Designing a minibinder against a BetI-type repressor domain

A tryptophan on one of the target's helices was the landmark of this site, contacted by both helices of our 92-residue starting binder and by its N-terminal loop. The target was a BetI-type transcriptional repressor C-terminal domain-containing protein from Auritidibacter. All structures and binding effects here were computed, and none was measured.

Target sequence: MHHCSQLAAQSQARSLAITDPVQALRSLTRTQLPTTERTRLEWATWVQFWSAAPAFPDAKEVNATAYQRWLDTVTTLIQTGQDQHVLVDTPVDALRDVFAALIDGLGIRVITGGLDADRAVTLADQLILGHMVSETYHHHHTTTGYSSL

Starting binder: PFFLFLADFIFVFDSDDSDDPNDPPLPEEADKFYRKADELYDRLLEALFEFANDDDMSEDERRELMREIIELLEELQEHADEYEEFVREDRR

Predicted structure:
């Protein structure tokens, strides 16, 4: 069942990244934050690996390479939104670094008991909707009464 | 986190696919890639969990398990590269 659910979610994410990059970013935060028992375990396990990796030079290198692939993926998604003029013109590397750092920080706070997962999702949405979307996006979505949360 | 890496390469697509607006699903080929990725990730997570939680492990056992973790991470990254190449060639 995990395999089938993963395939369905990934197919939907591919389509959304093209048709609505803003919602794709929001969906990305929901899948990447520790919002379930399983993802909380995965996050805790990864944090323990990160604490041990500096003692193993090869582990440090391979972890940096894997993290760069994550950063490149976020870059592509942000660039897609900038090409569609729904994200701000801020250099893509800056938006990527802030977004990735926020996810990492929020995840750590959730698994250490300092933040509810629902609030972490809300904070990630506030970065996206409050600081990353363009004036064009705000204008296009004004019929529903935009409010900063 | 590592599961972010796996999900993200599949999540982000080349947006210049204008000559094929409704690609049909690739269930067999995509299923093979996802099954392999899922198997590798499960093995990785088991190794990471053991590394983090087995207090009785000798130094040699810890180094060997770390080597396995590194190899699994490298395999997952090679697998992601193969999938990205498959997707590019399929768009031809």
């Amino acid at each position: 069942m995990h395999h089938c659910s993963q395939l369905a979610a990934q197919s939907q994410a591919r389509s959304l990244a093209i048709t609505d990059p803003v919602q794709a970013l929001r969906s990305l935060t929901r899948t990447q934050l520790p919002t379930t028992e399983r993802t909380r375990l995965e996050w805790a396990t990864w944090v323990q690996f990160w604490s041990a990796a500096p003692a193993f030079p090869d582990a440090k290198e391979v972890n940096a390479t894997a993290y760069q692939r994550w950063l490149d993926t976020v870059t592509t998604l942000i660039q897609t939104g900038q090409d569609q003029h729904v994200l701000v013109d801020t250099p893509v590397d800056a938006l990527r670094d802030v977004f990735a750092a926020l996810i990492d920080g929020l995840g750590i706070r959730v698994i250490t008991g300092g933040l509810d997962a629902d609030r972490a999702v809300t904070l990630a949405d506030q970065l996206i909707l409050g600081h990353m979307v363009s004036e064009t996006y705000h204008h296009h979505h004004t019929t529903t009464g935009y409010s900063s949360l | 986190p590592f599961f972010l890496f796996l999900a993200d390469f599949i999540f982000v697509f080349d947006s210049d696919d204008s000559d094929d607006p409704n690609d049909p699903p690739l269930p067999e080929e995509a299923d093979k890639f996802y099954r392999k990725a899922d198997e590798l990730y499960d093995r990785l997570l088991e190794a990471l969990f053991e590394f983090a939680n087995d207090d009785d492990m000798s130094e040699d056992e810890r180094r060997e398990l770390m080597r396995e973790i590194i190899e699994l991470l490298e395999e997952l990254q090679e697998h992601a590269d193969e999938y990205e190449e498959f997707v590019r060639e399929d768009r031809r």

That landmark was Trp46. Each mutant was built on the best design so far, the reference, and compared with it. Throughout, the changed residues are the binder's, and the partners they touch are the target's.

1. We began with loop residue Phe9 to Ile and, in the second helix, Leu73 to Met. Phe9 had grazed Thr73, while Leu73 lay against Trp46 and Val62. In this mutant, predicted recognition of the target was better, and it became the reference. Ile9 made no lasting contact, but Met73 added target Phe49, suggesting that its longer, flexible chain suited this hydrophobic patch.

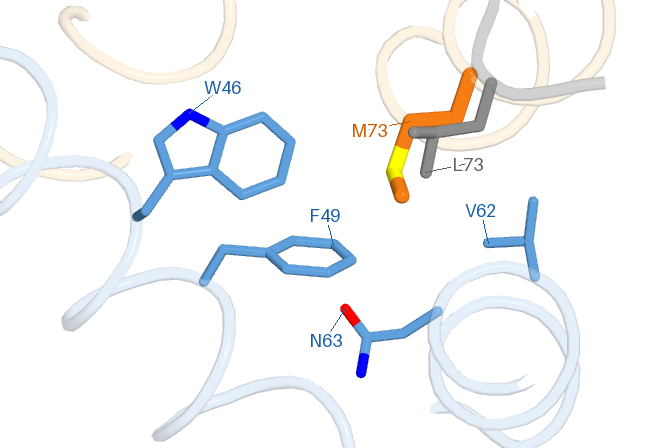
Leu73 to Met beside target Trp46, Phe49, Val62 and Asn63, with the old side chain gray, the new one orange and target residues blue. Each close-up shows one of several predicted models, with close polar atoms joined by dashes; only those that persist from model to model count as bonds in the text.

2. Phe3 to Pro came with Glu84 to Ile. Phe3 had rested on Trp46 and Ala66, and Glu84, in the second helix, formed a salt bridge with Arg69. Modelled target engagement improved, and both changes were kept. Neither new residue made much contact, but the binder shifted, bringing its Leu4 onto Tyr67 and its Phe5 onto Trp46. Proline may have helped by reshaping the loop.

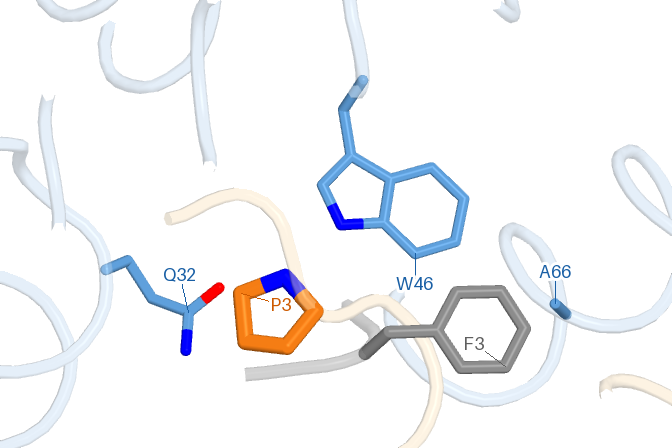
Phe3 to Pro, with target Gln32, Trp46 and Ala66.

3. Next came Phe2 to Trp and Asp23 to Ser, both in the loop. Phe2 had touched Trp43 and Trp46, and Asp23 paired with Arg14. The mutant was predicted to be on par with the reference, which stayed. Trp2 reached Trp46, Asn63, Ala66 and Tyr67, but the salt bridge and the contacts just gained by binder Leu4 and Phe5 disappeared. Gains and losses perhaps cancelled.

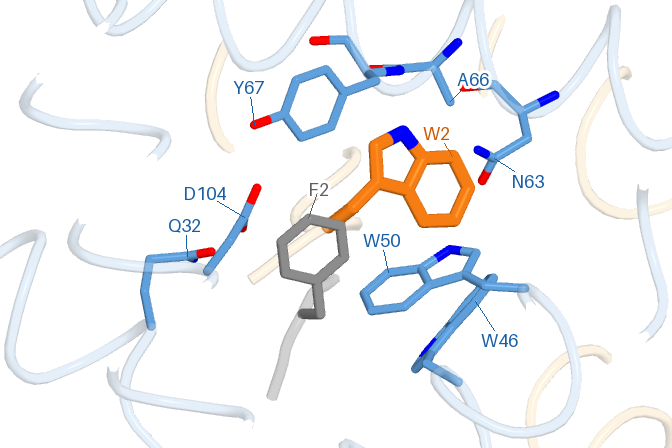
Phe2 to Trp, with target Trp46, Asn63, Ala66 and Tyr67.

4. Phe2 to Tyr and Leu4 to Tyr altered the residues lying on Trp43 and Trp46, and on Ala66 and Tyr67, respectively. They left predicted binding essentially unchanged and were set aside. In a shifted pose, Tyr2 met Trp46 and Trp50, while Tyr4 met Trp70 and hydrogen-bonded through its backbone to Gln32. The loop apparently just traded partners.

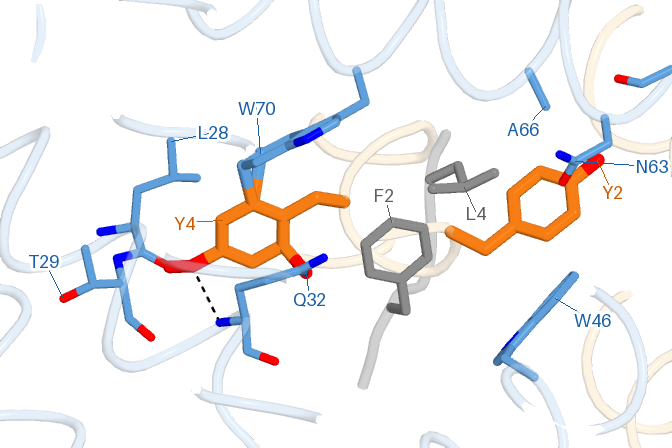
Leu4 to Tyr and Phe2 to Tyr, with target Gln32, Trp46 and Trp70.

5. Phe2 to Tyr, again at the Trp43 and Trp46 contact, was now paired with Asp16 to Val, at a loop position without steady partners. Computed recognition was intact, and the reference stood. Val16 stayed free, while Tyr2 moved to Trp50, Tyr67 and Trp70 and neighbouring loop contacts were lost. A larger aromatic here seemed to offer no net benefit.

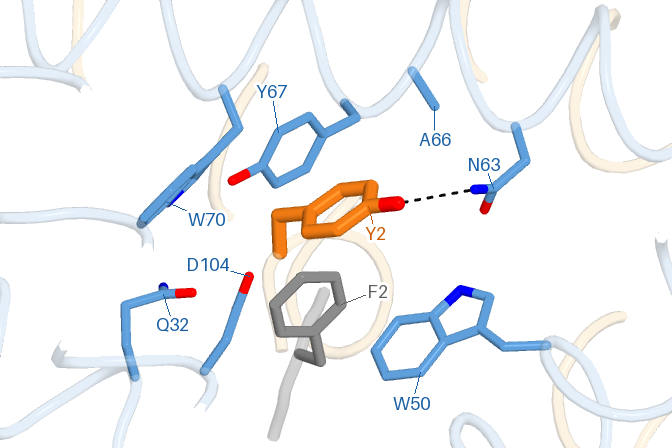
Phe2 to Tyr, with target Trp50, Tyr67 and Trp70.

6. This mutant combined Pro1 to Met, Asp14 to Phe, Tyr34 to Leu and Tyr41 to Arg. Pro1 had touched Trp43, and Asp14 brushed Arg14. In the first helix, Tyr34 lay on Cys4 and Ala8, and Tyr41 hydrogen-bonded to Trp46. Predicted engagement was reduced, so we kept the reference. Met1 found Trp50, Phe14 found Ala13 and Ala17, and Leu34 found Gln10. Arg41 paired with Glu42 but sat near Arg38, so repulsion and the lost hydrogen bond may have contributed.

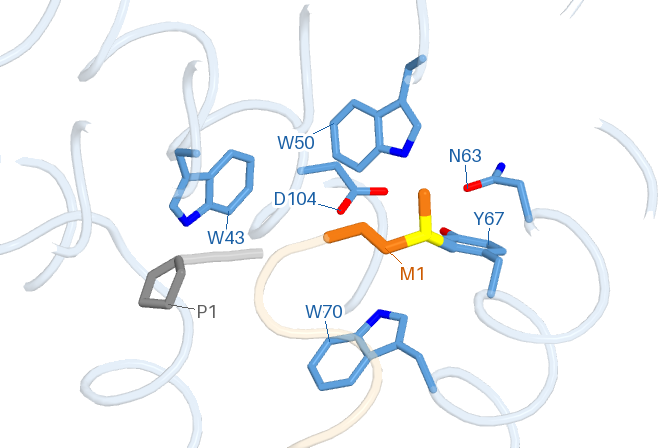
Pro1 to Met, with target Trp43 and Trp50, the old binder overlaid on the new pose.

7. Val12 to Tyr replaced a loop residue skimming Thr73, and Tyr41 to Ser replaced the hydrogen-bond partner of Trp46. The model suggested a poorer binder, and neither was kept. Both new residues lacked steady contacts, and the pose shifted. Serine was probably too short to stand in for tyrosine.

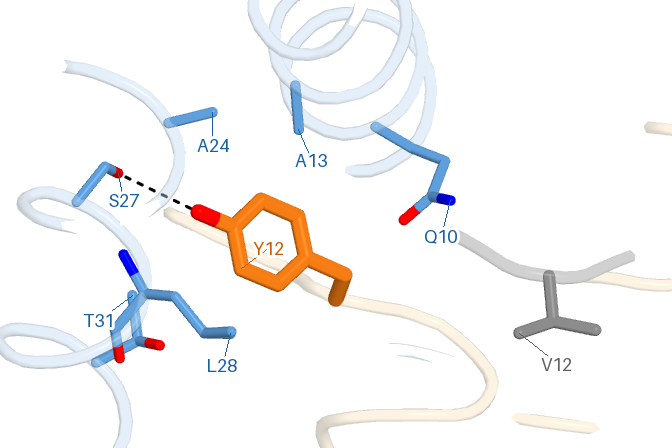
Val12 to Tyr, with target Gln10, Ala13 and Leu28, the old binder overlaid on the new pose.

8. The loop then took Leu4 to Val, Phe5 to Tyr, Leu6 to Gln and Asp16 to Met. Leu4 had touched Ala66 and Tyr67, Phe5 had touched Trp46 and Ala66, and the others had no regular partner. Expected binding held level, leaving the reference in place. The new residues made little or no contact, but binder Pro3 settled onto Trp46 and Ala66, possibly compensating.

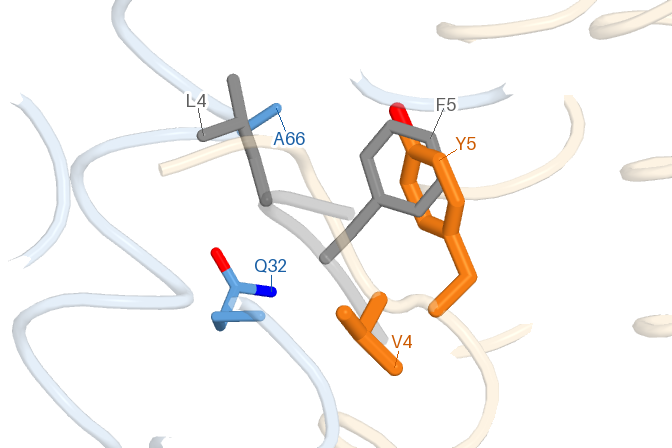
Leu4 to Val and Phe5 to Tyr, with target Gln32 and Ala66, the old binder overlaid on the new pose.

9. Asp23 to Pro joined Tyr34 to Asn, Asp42 to Ser and Ala52 to Arg in the first helix. The old residues had met Arg14, Cys4 and Ala8, Met1 (faintly), and Gln48, respectively. Predicted recognition was poorer, and the mutant was dropped. Arg52 added Ala44, but Pro23 lost the salt bridge, Ser42 only brushed Cys4, and Asn34 only brushed Ser11. Losing the tyrosine's packing was one plausible cost.

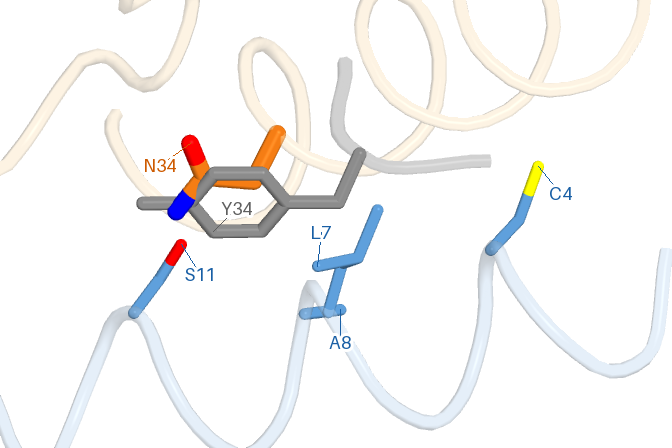
Tyr34 to Asn, with target Cys4, Leu7, Ala8 and Ser11.

10. We then tested Phe11 to Leu and Leu44 to Asn. Loop residue Phe11 had nestled among Ala13, Leu28, Thr73 and Leu77, while Leu44, in the first helix, leaned on Trp46. Modelled engagement fell, and the reference remained. Leu11 merely grazed Arg14, and Asn44 scarcely reached Trp46. Either loss of hydrophobic packing could explain it.

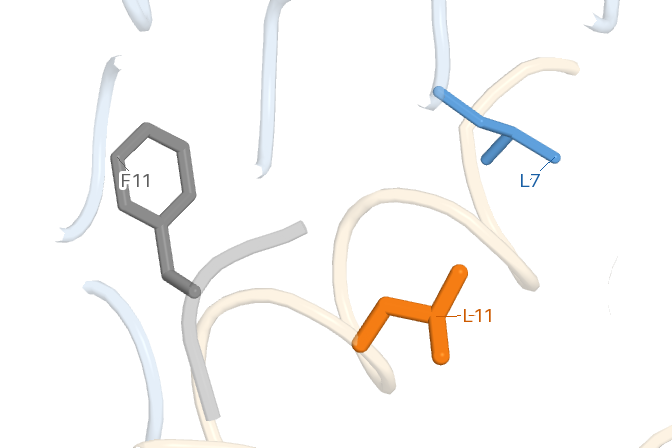
Phe11 to Leu, with target Leu7, the old binder overlaid on the new pose.

11. Ala7 to Ile, Phe11 to Tyr, Tyr41 to Ser and Met73 to Phe came together. Ala7 had touched Trp70, Phe11 its hydrophobic cluster, Tyr41 Trp46, and Met73 Trp46, Phe49, Val62 and Asn63. This was predicted to be a far poorer binder, and it was discarded. Ile7 took over Leu28 and Thr73, Tyr11 kept only Leu77, Ser41 lost contact, and Phe73 lost Asn63. Several disruptions probably added up.

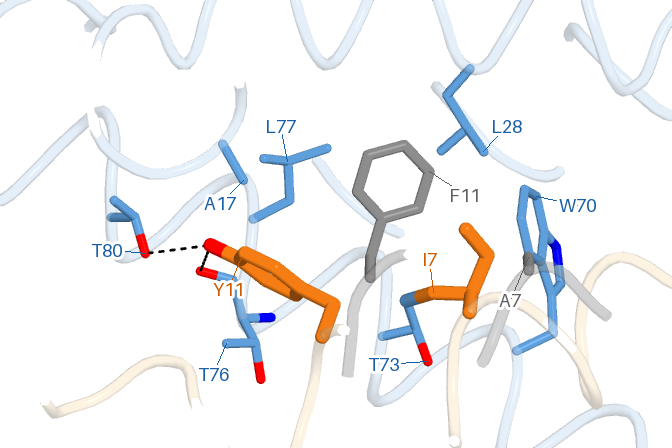
Phe11 to Tyr and Ala7 to Ile, with target Leu28, Trp70, Thr73 and Leu77.

12. Next were Phe2 to Leu, Ser18 to Gln, Leu45 to Met and Ile70 to Val. Phe2 had touched Trp43 and Trp46, and Ser18 nothing consistently. On the helices, Leu45 met Glu42, and Ile70 met Asp58, Ala59 and Val62. The changes strengthened predicted binding and gave us a new reference. Leu2 kept both tryptophans, adding Glu42 and a backbone hydrogen bond to Gln32, while Met45 added Thr45 and Trp46. Val70 kept the same partners, and Gln18 stayed free. Closer packing around Trp46 was a likely reason, though no change was tested alone.

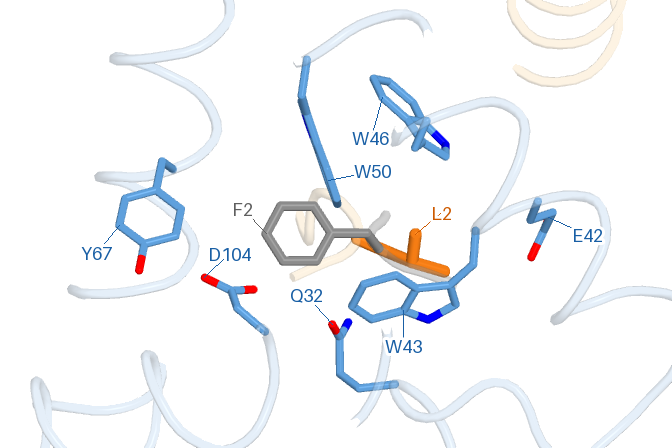
Phe2 to Leu, with target Gln32, Glu42, Trp43 and Trp46.

13. Phe13 to Ala altered a loop residue without steady contacts, and Glu74 to Arg a second-helix residue brushing Val62. Computed recognition was about the same, so neither was adopted. Ala13 stayed free, and Arg74 formed salt bridges with Asp58 and Glu61. Such pairs, if exposed to water, may contribute little.

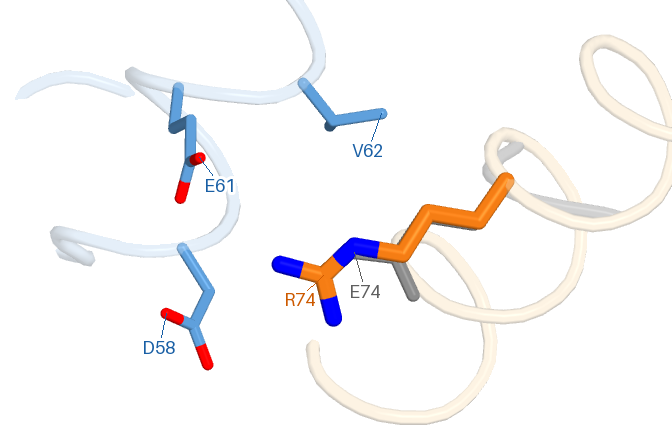
Glu74 to Arg, with target Asp58, Glu61 and Val62.

14. This mutant carried Pro24 to Val, Val70 to His, Met73 to Val and Asp81 to Glu. Pro24 had been free, Val70 lay on Asp58, Ala59 and Val62, Met73 on Trp46, Phe49 and Val62, and Asp81 paired with Arg69. Predicted engagement was comparable, and the reference held. Val24 stayed free and Glu81 kept the bridge, while His70 moved to Glu61 and Val62, and Val73 to Thr65 and Ala66. New loop contacts with Tyr67 in the shifted pose may have offset the lost aromatic packing.

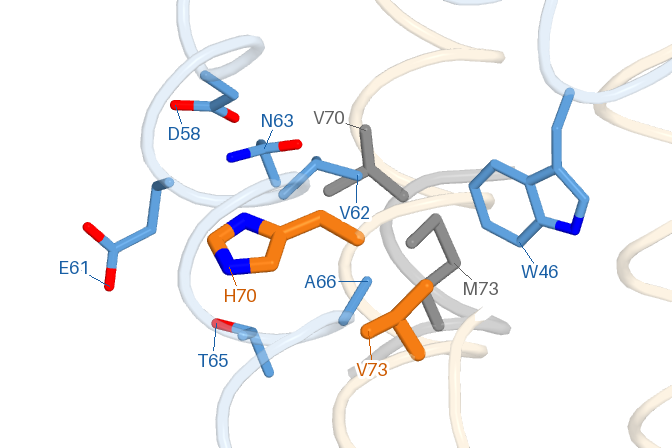
Met73 to Val and Val70 to His, with target Trp46, Glu61, Val62, Thr65 and Ala66.

15. Tyr34 to Met and Val70 to Lys replaced residues resting on Leu7 and on Asp58, Ala59 and Val62, respectively. The model indicated a poorer binder, which we left behind. Met34 moved to Ser5 and Ala8, Lys70 paired with Glu61, and binder Met73 came away from Trp46 and Phe49. The salt bridge apparently could not repay the lost packing.

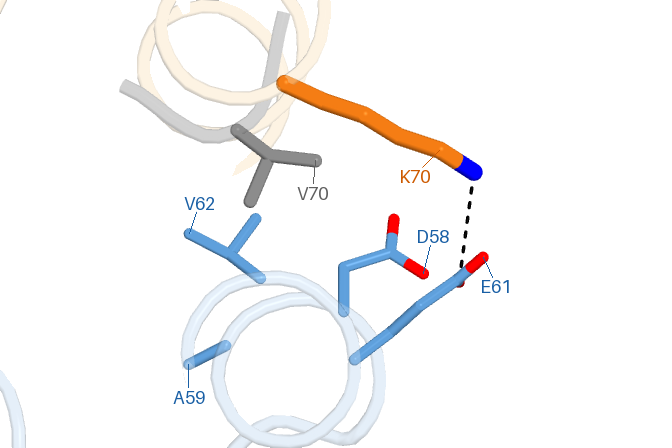
Val70 to Lys, with target Asp58, Ala59, Glu61 and Val62.

16. Pro25 to Trp changed a free loop residue, and Val70 to Tyr again changed the partner of Asp58, Ala59 and Val62. They weakened predicted binding and were not kept. Trp25 reached Arg14, and Tyr70 added a hydrogen bond to Asp58, although binder Phe51 lost target Phe56 as the pose shifted. The contacts did not clearly explain this outcome.

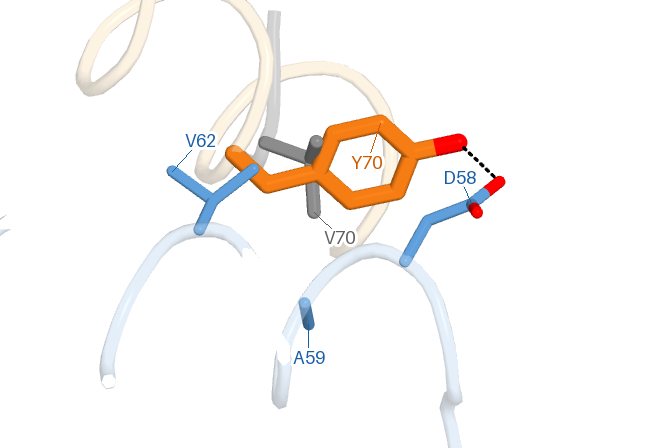
Val70 to Tyr, with target Asp58, Ala59 and Val62.

The best design was mutant 12, carrying Leu2, Pro3, Ile9, Gln18, Met45, Val70, Met73 and Ile84. It was predicted to bind far better than the start, with a confidently modelled interface.

Final binder: PLPLFLADIIFVFDSDDQDDPNDPPLPEEADKFYRKADELYDRLMEALFEFANDDDMSEDERRELMREIVELMEELQEHADEYIEFVREDRR

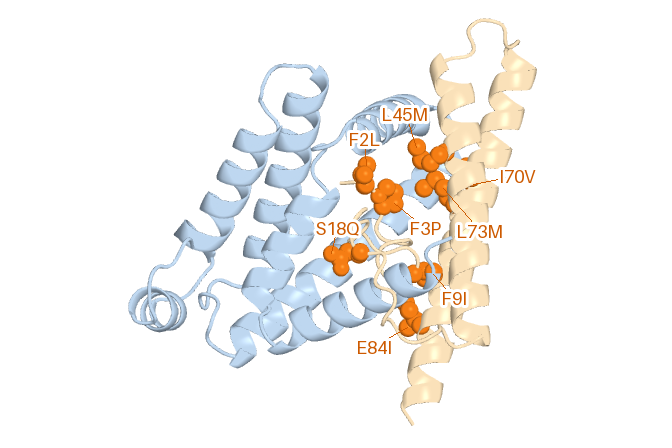
The final complex, with the target pale blue, the binder pale orange and side chains differing from the start as orange spheres.

So what did this target want? The predictions favored hydrophobic cover around its Trp46 and Phe49, supplied by binder Leu2, Pro3, Phe5, Leu44, Met45, Leu48, Met66, Ile69 and Met73. They favored flexible aliphatic chains at binder positions 2, 45 and 73, although valine at 73 was tolerated in one combination, and a compact aliphatic residue at 70. They also favored keeping Phe11, Tyr34 and Tyr41, since every mutant replacing one fared worse, always alongside other changes. What they suggested avoiding was lysine or tyrosine at 70, small polar residues at 41 or 44, and giving up packing for a salt bridge.